The starting design is an antibody Fv directed at a DUF2218 domain-containing protein from Alphaproteobacteria. All structures and binding outcomes here are computed predictions, and none has been measured.

Target sequence: MTETLTYQTGTFTTDHASKYLQQLCKHFAHKIEVEYDPSSARMALPTGPATLAADGDRLTARISGADDAALDRARHIIDDHLKRFAHRENFEAMDWQAA

Starting design: VH: EVQLVQSGAEVKKPGASVKVSCKASGYTFTDYAMHWVRQAPGQGLEWIGGIKPYFDVGFYRRKFQGRVTMTADTSTSTVYMELSSLRSEDTAVYYCARNYTRSGPTLGYWGQGTLVTVSS VL: DVQVTQSPSSLSASVGDRVTITCRSSQSVNPFGFKVRVSWYLHKPGKAPQLLIYENSKRASGVPDRFSGSGSGTDFTLTISSLQPEDFATYYCQQYLANNITFGQGTKVEIK

Predicted starting complex, target first:
Amino acid sequence: MTETLTYQTGTFTTDHASKYLQQLCKHFAHKIEVEYDPSSARMALPTGPATLAADGDRLTARISGADDAALDRARHIIDDHLKRFAHRENFEAMDWQAA
Amino acid sequence: EVQLVQSGAEVKKPGASVKVSCKASGYTFTDYAMHWVRQAPGQGLEWIGGIKPYFDVGFYRRKFQGRVTMTADTSTSTVYMELSSLRSEDTAVYYCARNYTRSGPTLGYWGQGTLVTVSS
Amino acid sequence: DVQVTQSPSSLSASVGDRVTITCRSSQSVNPFGFKVRVSWYLHKPGKAPQLLIYENSKRASGVPDRFSGSGSGTDFTLTISSLQPEDFATYYCQQYLANNITFGQGTKVEIK
């Protein structure tokens, strides 16, 4: 029986959505399989595949995982790296939708 | 040179757990994923799962989800695989294998293998 | 999980023969847009498997150029252009989709 992935979406409002998308992807590209352009990305995170979208002033991440522990780890992976890239905006975490 | 050295053979009873280690050397440990593959007698190769030490995250084949845990100790450059609720069909040689490239799961470097025998 | 079918299960060939082994995946892409990629391995009893081809067609370091890989979508092949005595072994295809790995059942190549 095929196990279904669970999903969660986070958002970050910023004038630099495309910049941060590309910074994340460049950092991850030599660690995991990544495909991206300035507005969209897919990343093979070990927790489960994830996508990014940069649309105007909004950066959206959609993460996946087999359970909540995998989703929690994925949130931390994204948030920790964005905290470094967006430190001038005092970024701490994306606005993650309730699971 | 890349070397992967595994712990020695194990004999276990059904229902027990086994923990196999894989000590890595000759490369930057956190740059590459480590995978576990087994071969039961007379059978082909079967992927169990892997771990990416940079992220400290294991990922597992669906049939092993819930029975397997993979961990990494960066201070000793060692990966562990623990398989629980052992059955006789878990008797196999278990290999650790490192990704050939940093990003893709192609298994370029292999440990010597660890025989795990599960018998009543 | 992606299912992988490897054929033939076994074959016999003479030194110098061209040998072709095929590997078929049950899907070519997952819902996230990651495409299937294939690696090929040589495995002899008592030894660890040896990587021959990765990312469909790239030879690993030290692998002789008589080994080549090709294919895309769901169908992939390993070709040995001129079989040598040391090439008798079991060959495995291995597909991957993002982080997930599946091995074919293997092809035993025997020298006549």

HC and LC mark the binder's heavy and light chains, each numbered sequentially. CDR-H2 sits where the target's helices meet its loops. HC Phe55 nestles among target Phe28, Ile32, Pro46 and Ile77, flanked by HC Lys52 and Val57, while HC Tyr54 hydrogen-bonds to target His27 and His81. From CDR-H3, HC Arg102 and Ser103 reach target His30 and Ile32.

The light chain covers the adjoining strands and loops. LC Phe32 rests against target Tyr7 and Pro49, and LC Phe34 lies across target Glu33, Arg42, Met43 and Ala44. LC Arg37 forms a salt bridge with target Glu33, and LC Asn99 hydrogen-bonds to the target backbone.

## Mutant 1: LC Val36

For the LC p.Val36Pro variant, the predicted affinity holds steady. Neither valine nor proline keeps contact with the target from this CDR-L1 position, although nearby LC Phe32 now reaches target Ser64. The loop appears to tolerate proline without benefit, and the starting design stays.

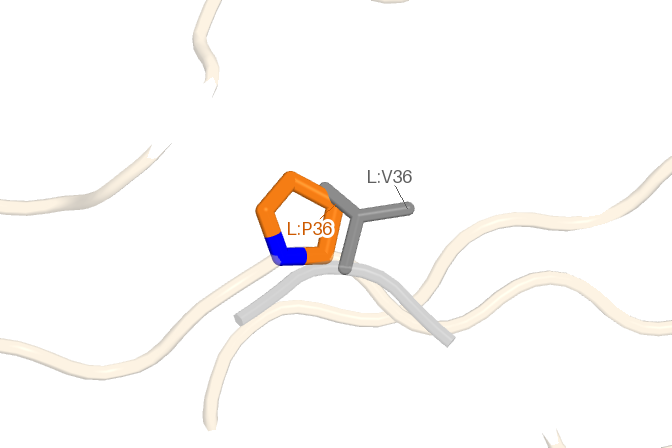
LC p.Val36Pro, with the old side chain gray and the new one orange; target residues, blue in the close-ups, are too distant to appear here. In every panel, a dashed line is a polar contact in that particular model; the description keeps to bonds found in a majority of the models.

## Mutant 2: LC Asn30

Upon LC p.Asn30Ser, the complex is predicted to form about as readily. One small polar residue replaces another in CDR-L1, and neither engages the target. The substitution is set aside.

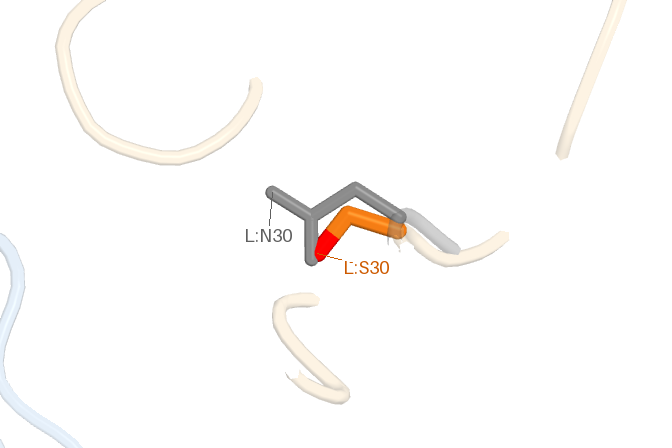
LC p.Asn30Ser, with no target residue near enough to draw.

## Mutant 3: HC Val57

If the binder carries HC p.Val57Ile, it is expected to bind about as strongly. Isoleucine meets target Pro46, Thr47 and Arg73 just as valine does, so its extra carbon finds no new partner. Hydrogen bonds from the HC Phe55 backbone to target Arg73 and from LC Asn99 to target Ala44 drop out at no evident cost. Valine stays.

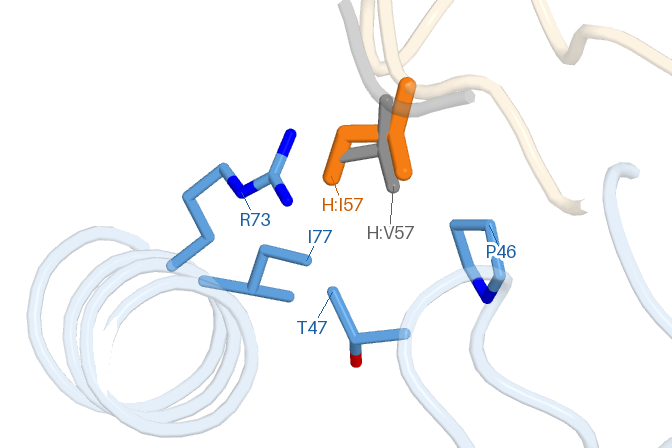
HC p.Val57Ile beside target Pro46, Thr47, Arg73 and Ile77.

## Mutant 4: HC Arg102

For the HC p.Arg102Gly variant, the predicted affinity declines sharply. Arginine leans against target His30, but the mutant cannot be placed reliably on the target, so its contacts are unknown. Glycine removes the side chain and may also make CDR-H3 too flexible. Arginine is kept.

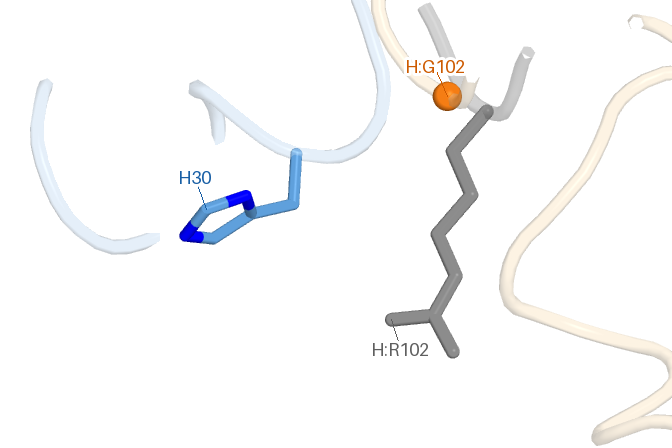
HC p.Arg102Gly with target His30.

## Mutant 5: LC Asn99

Upon LC p.Asn99Ser, the modelled complex forms far less readily. The asparagine in CDR-L3 hydrogen-bonds to the backbone of target Ala44 and Leu45. Serine may be too short to reach that loop, though the mutant gives no trustworthy arrangement in which to check this. Asparagine is retained.

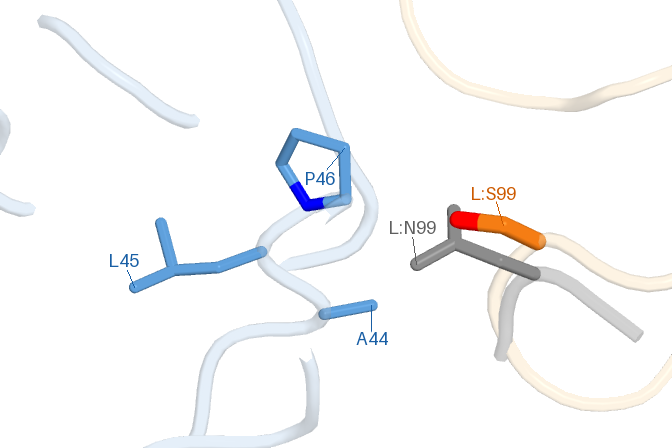
LC p.Asn99Ser with target Ala44, Leu45 and Pro46.

## Mutant 6: LC Phe34

With LC p.Phe34Asp, the binder is expected to bind much less strongly. The ring covers target Glu33, Arg42, Met43 and Ala44, whereas aspartate holds no lasting contact. LC Phe32 shifts from target Tyr7 and Pro49 to Arg42 and Ala44, and a new salt bridge between HC Asp31 and target Lys31 does not compensate. A short acid probably suits this broad patch poorly, especially beside target Glu33. Phenylalanine stays.

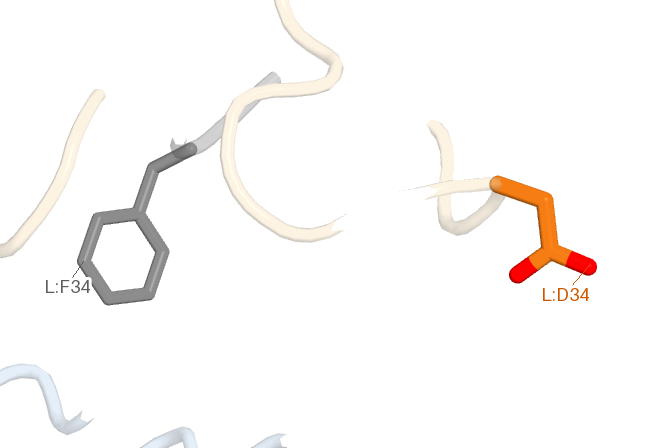
LC p.Phe34Asp, with the old binder overlaid on the new pose and no target residue close enough to draw.

## Mutant 7: HC Leu107 and LC Ala98

For the HC p.Leu107Pro/LC p.Ala98Leu variant, the predicted affinity improves. In CDR-L3, alanine only grazes target Glu33 and Ala44, while leucine settles against target Ala44 and Pro49. LC Tyr96 also gains packing and a hydrogen bond with target Glu33, and framework HC Arg62 rests against target Met1. HC position 107, in CDR-H3, has no steady contact before or after.

Better coverage of a nonpolar patch is a plausible cause, but this mutant cannot separate the substitutions. Both are carried forward in the best design so far.

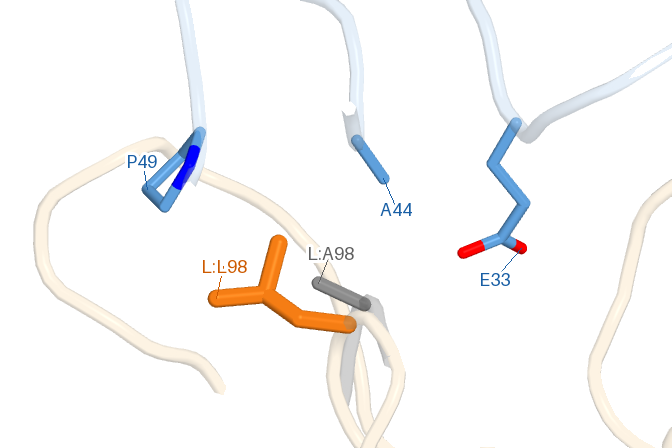
LC p.Ala98Leu beside target Glu33, Ala44 and Pro49.

## Mutant 8: LC Phe34

Upon LC p.Phe34Lys, the complex is predicted to form less readily than with the best design so far. Lysine leaves the ring's patch for a salt bridge with target Glu35, and LC Phe32 trades target Tyr7 for Arg42, among other changes. Since both charges fare worse here, broad aromatic coverage seems more useful than an ion pair. The substitution is dropped.

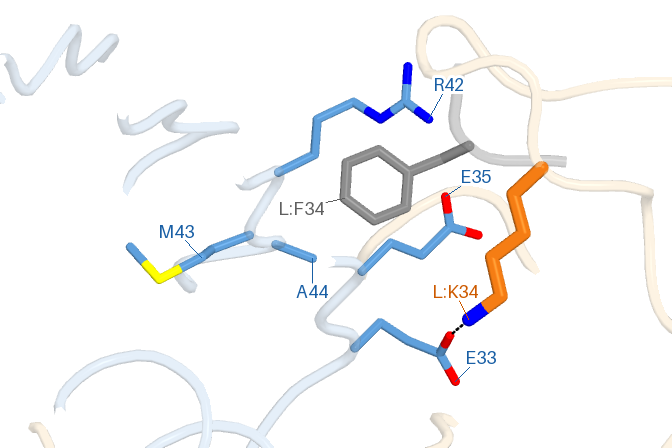
LC p.Phe34Lys with target Glu33, Glu35, Arg42, Met43 and Ala44.

## Mutant 9: HC Arg102

If the binder carries HC p.Arg102Lys, it is expected to bind about as strongly. In this background, arginine and lysine alike only brush target His30, Lys31 and Ile32. Set beside the glycine result, this suggests that length, positive charge or backbone restraint matters more than arginine itself. The best design so far is unchanged.

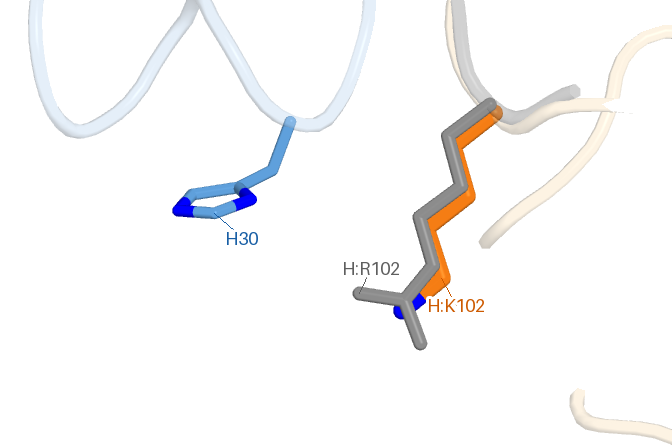
HC p.Arg102Lys near target His30.

## Mutant 10: HC Ser103

For the HC p.Ser103Thr variant, the computed affinity holds steady. Serine touches target Ile32, and threonine, with its added methyl group, also reaches His30 and Lys31. However, LC Tyr96 lets go of target Glu33, and HC Arg62 loses its packing against target Met1. Gains and losses may cancel, and serine stays.

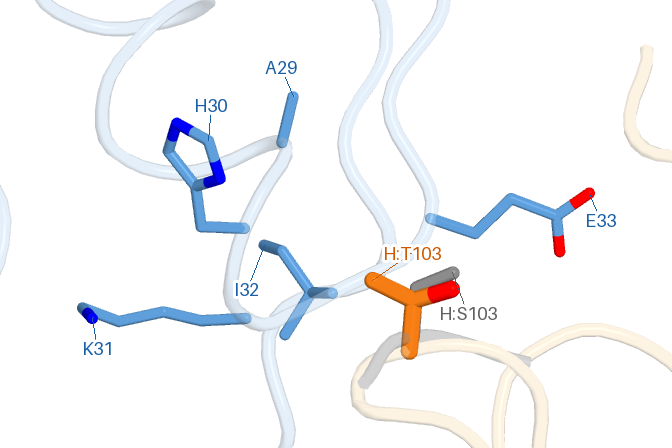
HC p.Ser103Thr along target Ala29 to Glu33.

## Mutant 11: LC Asn30

Upon LC p.Asn30Ser, the modelled complex now forms more readily. Neither residue has a steady target contact, and the only change is lost packing between HC Arg62 and target Met1, so the contacts do not explain the gain. The same substitution is neutral in the starting design, which suggests that its effect depends on the background. It joins the best design so far.

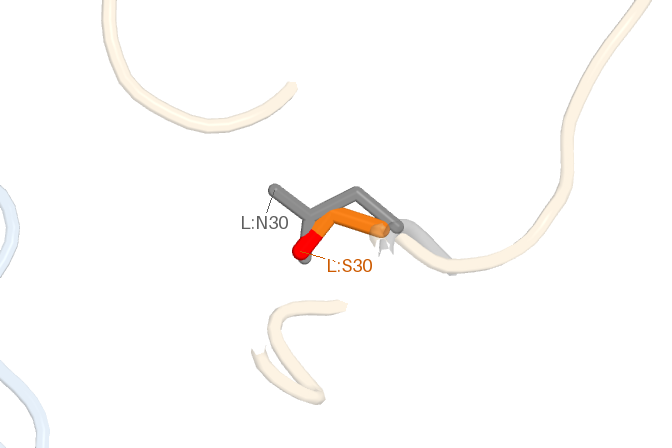
LC p.Asn30Ser, with no target residue within drawing distance.

## Mutant 12: HC Phe59 and LC Tyr96

With HC p.Phe59Thr/LC p.Tyr96Asn, the binder is predicted to bind less strongly. HC Phe59 only skims target Pro46, and threonine adds a hydrogen bond to that residue's backbone. LC Tyr96 both lies against and hydrogen-bonds to target Glu33, which the shorter asparagine scarcely reaches. HC Lys52 also loses its bond to the target Lys31 backbone, and LC Leu98 leaves target Pro49. Losing tyrosine may be the greater cost, but neither substitution is tested alone, and neither is kept.

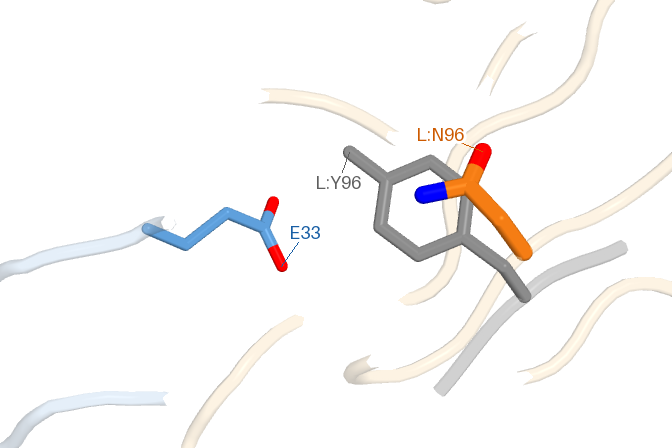
LC p.Tyr96Asn beside target Glu33.

## Mutant 13: HC Lys52 and Ser103

For the HC p.Lys52Phe/p.Ser103Thr variant, the predicted affinity is about the same. Lysine hydrogen-bonds to the backbone of target Lys31 and touches Ile32 and Pro46, whereas phenylalanine simply rests on Lys31 and Ile32. Threonine keeps serine's contact with target Ile32 and adds Lys31. The new packing may offset what lysine provides, and the pair is not carried forward.

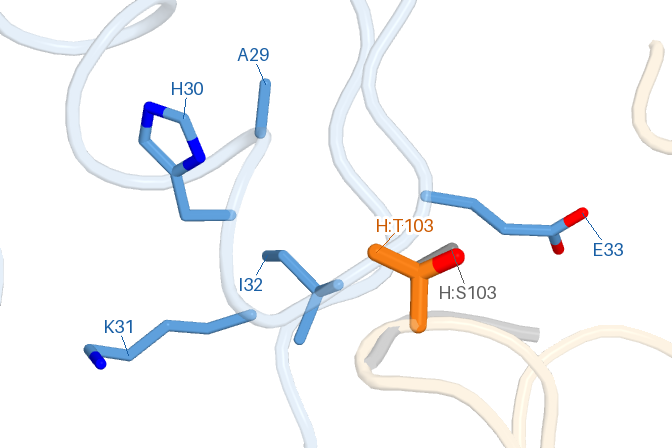
HC p.Ser103Thr with target Ala29, His30, Lys31, Ile32 and Glu33.

## Mutant 14: HC Pro105

Upon HC p.Pro105Leu, the complex is predicted to form more readily. Neither residue holds a contact with the target, so the effect is probably indirect, perhaps because CDR-H3 settles differently without proline's constraint. The salt bridge from LC Arg37 to target Glu33, seen in the starting design, returns, while LC Asn99 loses its bond to target Ala44. This mutant becomes the best design so far.

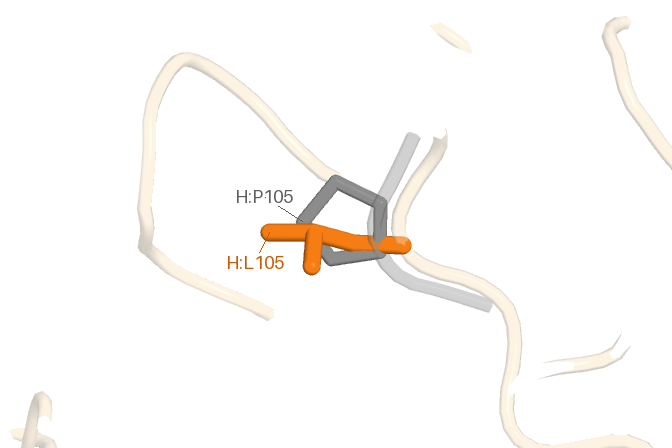
HC p.Pro105Leu, with no target residue close enough to show.

## Mutant 15: HC Ser103 and LC Leu98

If the binder carries HC p.Ser103Thr/LC p.Leu98Ala, it is expected to bind less strongly. Threonine adds contact with target Lys31 but lacks the backbone-to-backbone hydrogen bond that HC Ser103 now makes with target Glu33. Alanine falls short of target Pro49, which leucine reaches. Threonine's earlier neutrality points toward the loss of leucine, although in this background either substitution could contribute. Both are dropped.

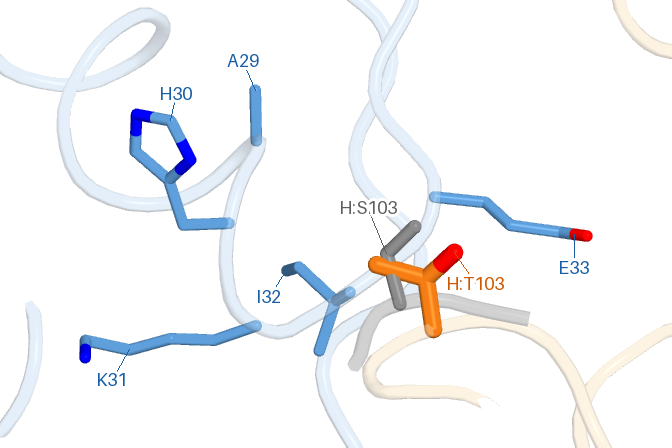
HC p.Ser103Thr beside the target stretch from Ala29 to Glu33.

## Mutant 16: HC Phe55

For the HC p.Phe55Ile variant, the computed affinity declines steeply. Phenylalanine sits among target Phe28, Lys31, Ile32, Pro46 and Ile77, with its backbone bonded to Arg73. The mutant docks differently, placing isoleucine against target Lys19, Gln22 and Lys26. Hydrophobicity alone therefore seems insufficient, and the original site probably needs the ring's size and flat shape. Phenylalanine is kept.

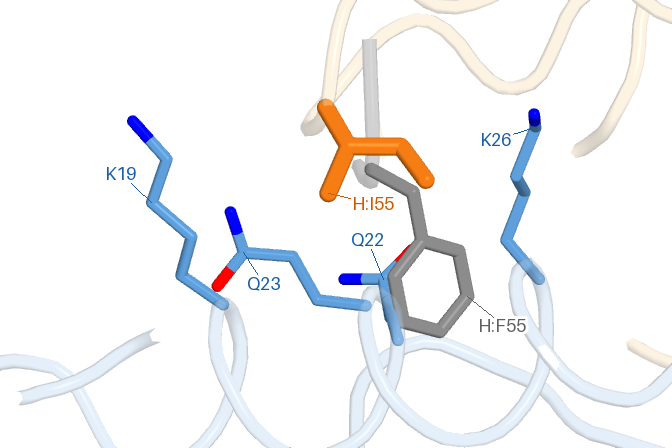
HC p.Phe55Ile, with the old binder overlaid on the new pose near target Lys19, Gln22, Gln23 and Lys26.

## Mutant 17: LC Leu98

Upon LC p.Leu98Gln, the modelled complex forms far less readily. Leucine's contact with target Pro49 disappears, and glutamine finds no stable partner. CDR-L1 loosens too, as LC Phe32 loses target Pro49 and its backbone bond to Arg42, and LC Phe34 loses target Glu33. A polar amide seems ill suited to this nonpolar spot, where leucine may also support the neighbouring loop. Leucine stays.

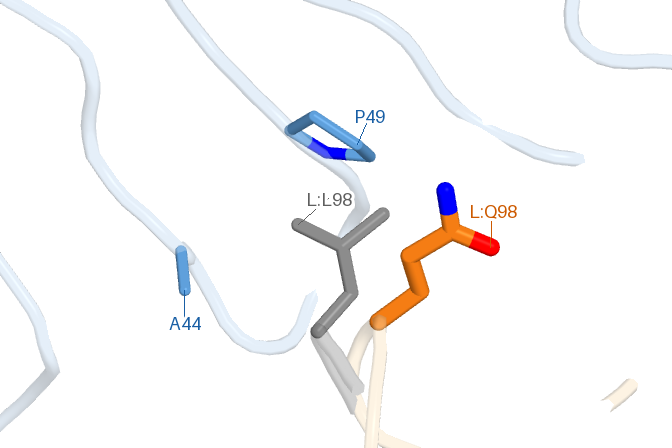
LC p.Leu98Gln with target Ala44 and Pro49.

## The best design overall

Mutant 14 ranks highest and is predicted to bind far better than the starting design. It carries HC p.Pro105Leu/p.Leu107Pro and LC p.Asn30Ser/p.Ala98Leu.

Final sequence: VH: EVQLVQSGAEVKKPGASVKVSCKASGYTFTDYAMHWVRQAPGQGLEWIGGIKPYFDVGFYRRKFQGRVTMTADTSTSTVYMELSSLRSEDTAVYYCARNYTRSGLTPGYWGQGTLVTVSS VL: DVQVTQSPSSLSASVGDRVTITCRSSQSVSPFGFKVRVSWYLHKPGKAPQLLIYENSKRASGVPDRFSGSGSGTDFTLTISSLQPEDFATYYCQQYLLNNITFGQGTKVEIK

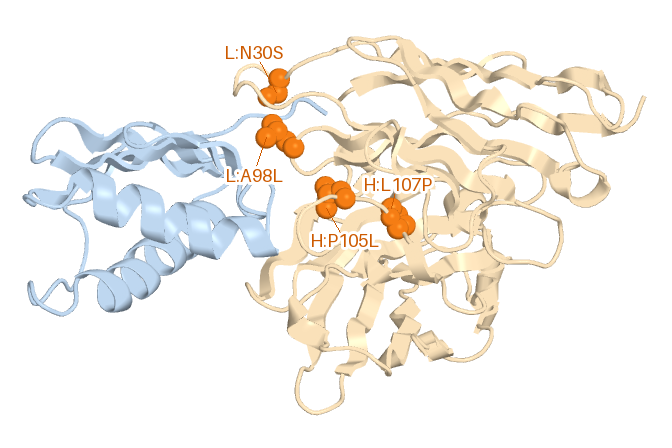
The whole final complex, with the target pale blue, the binder pale orange and the side chains that differ from the start as orange spheres.

## What this target wants

The predictions favor aromatic rings at HC 55, among target Phe28, Ile32, Pro46 and Ile77, and at LC 34, across target Glu33 and Arg42 to Ala44. LC 98 does best with a sizeable nonpolar side chain, leucine, against target Pro49. LC 99 favors asparagine for reaching the target backbone at Leu45, and HC 102 accepts either arginine or lysine.

The best model also keeps HC Tyr54 against target His27 and His81, and LC Arg37 and Tyr96 against target Glu33, though no mutant tests these singly. Away from direct contact, the predictions favor HC Leu105 and, depending on background, LC Ser30. HC Pro107 is retained without separate evidence of benefit.

The choices to avoid are isoleucine at HC 55, a charge at LC 34, glutamine and probably alanine at LC 98, serine at LC 99, and glycine at HC 102. The bulkier residues tried at HC 52, 57 and 103 bring no predicted gain in affinity.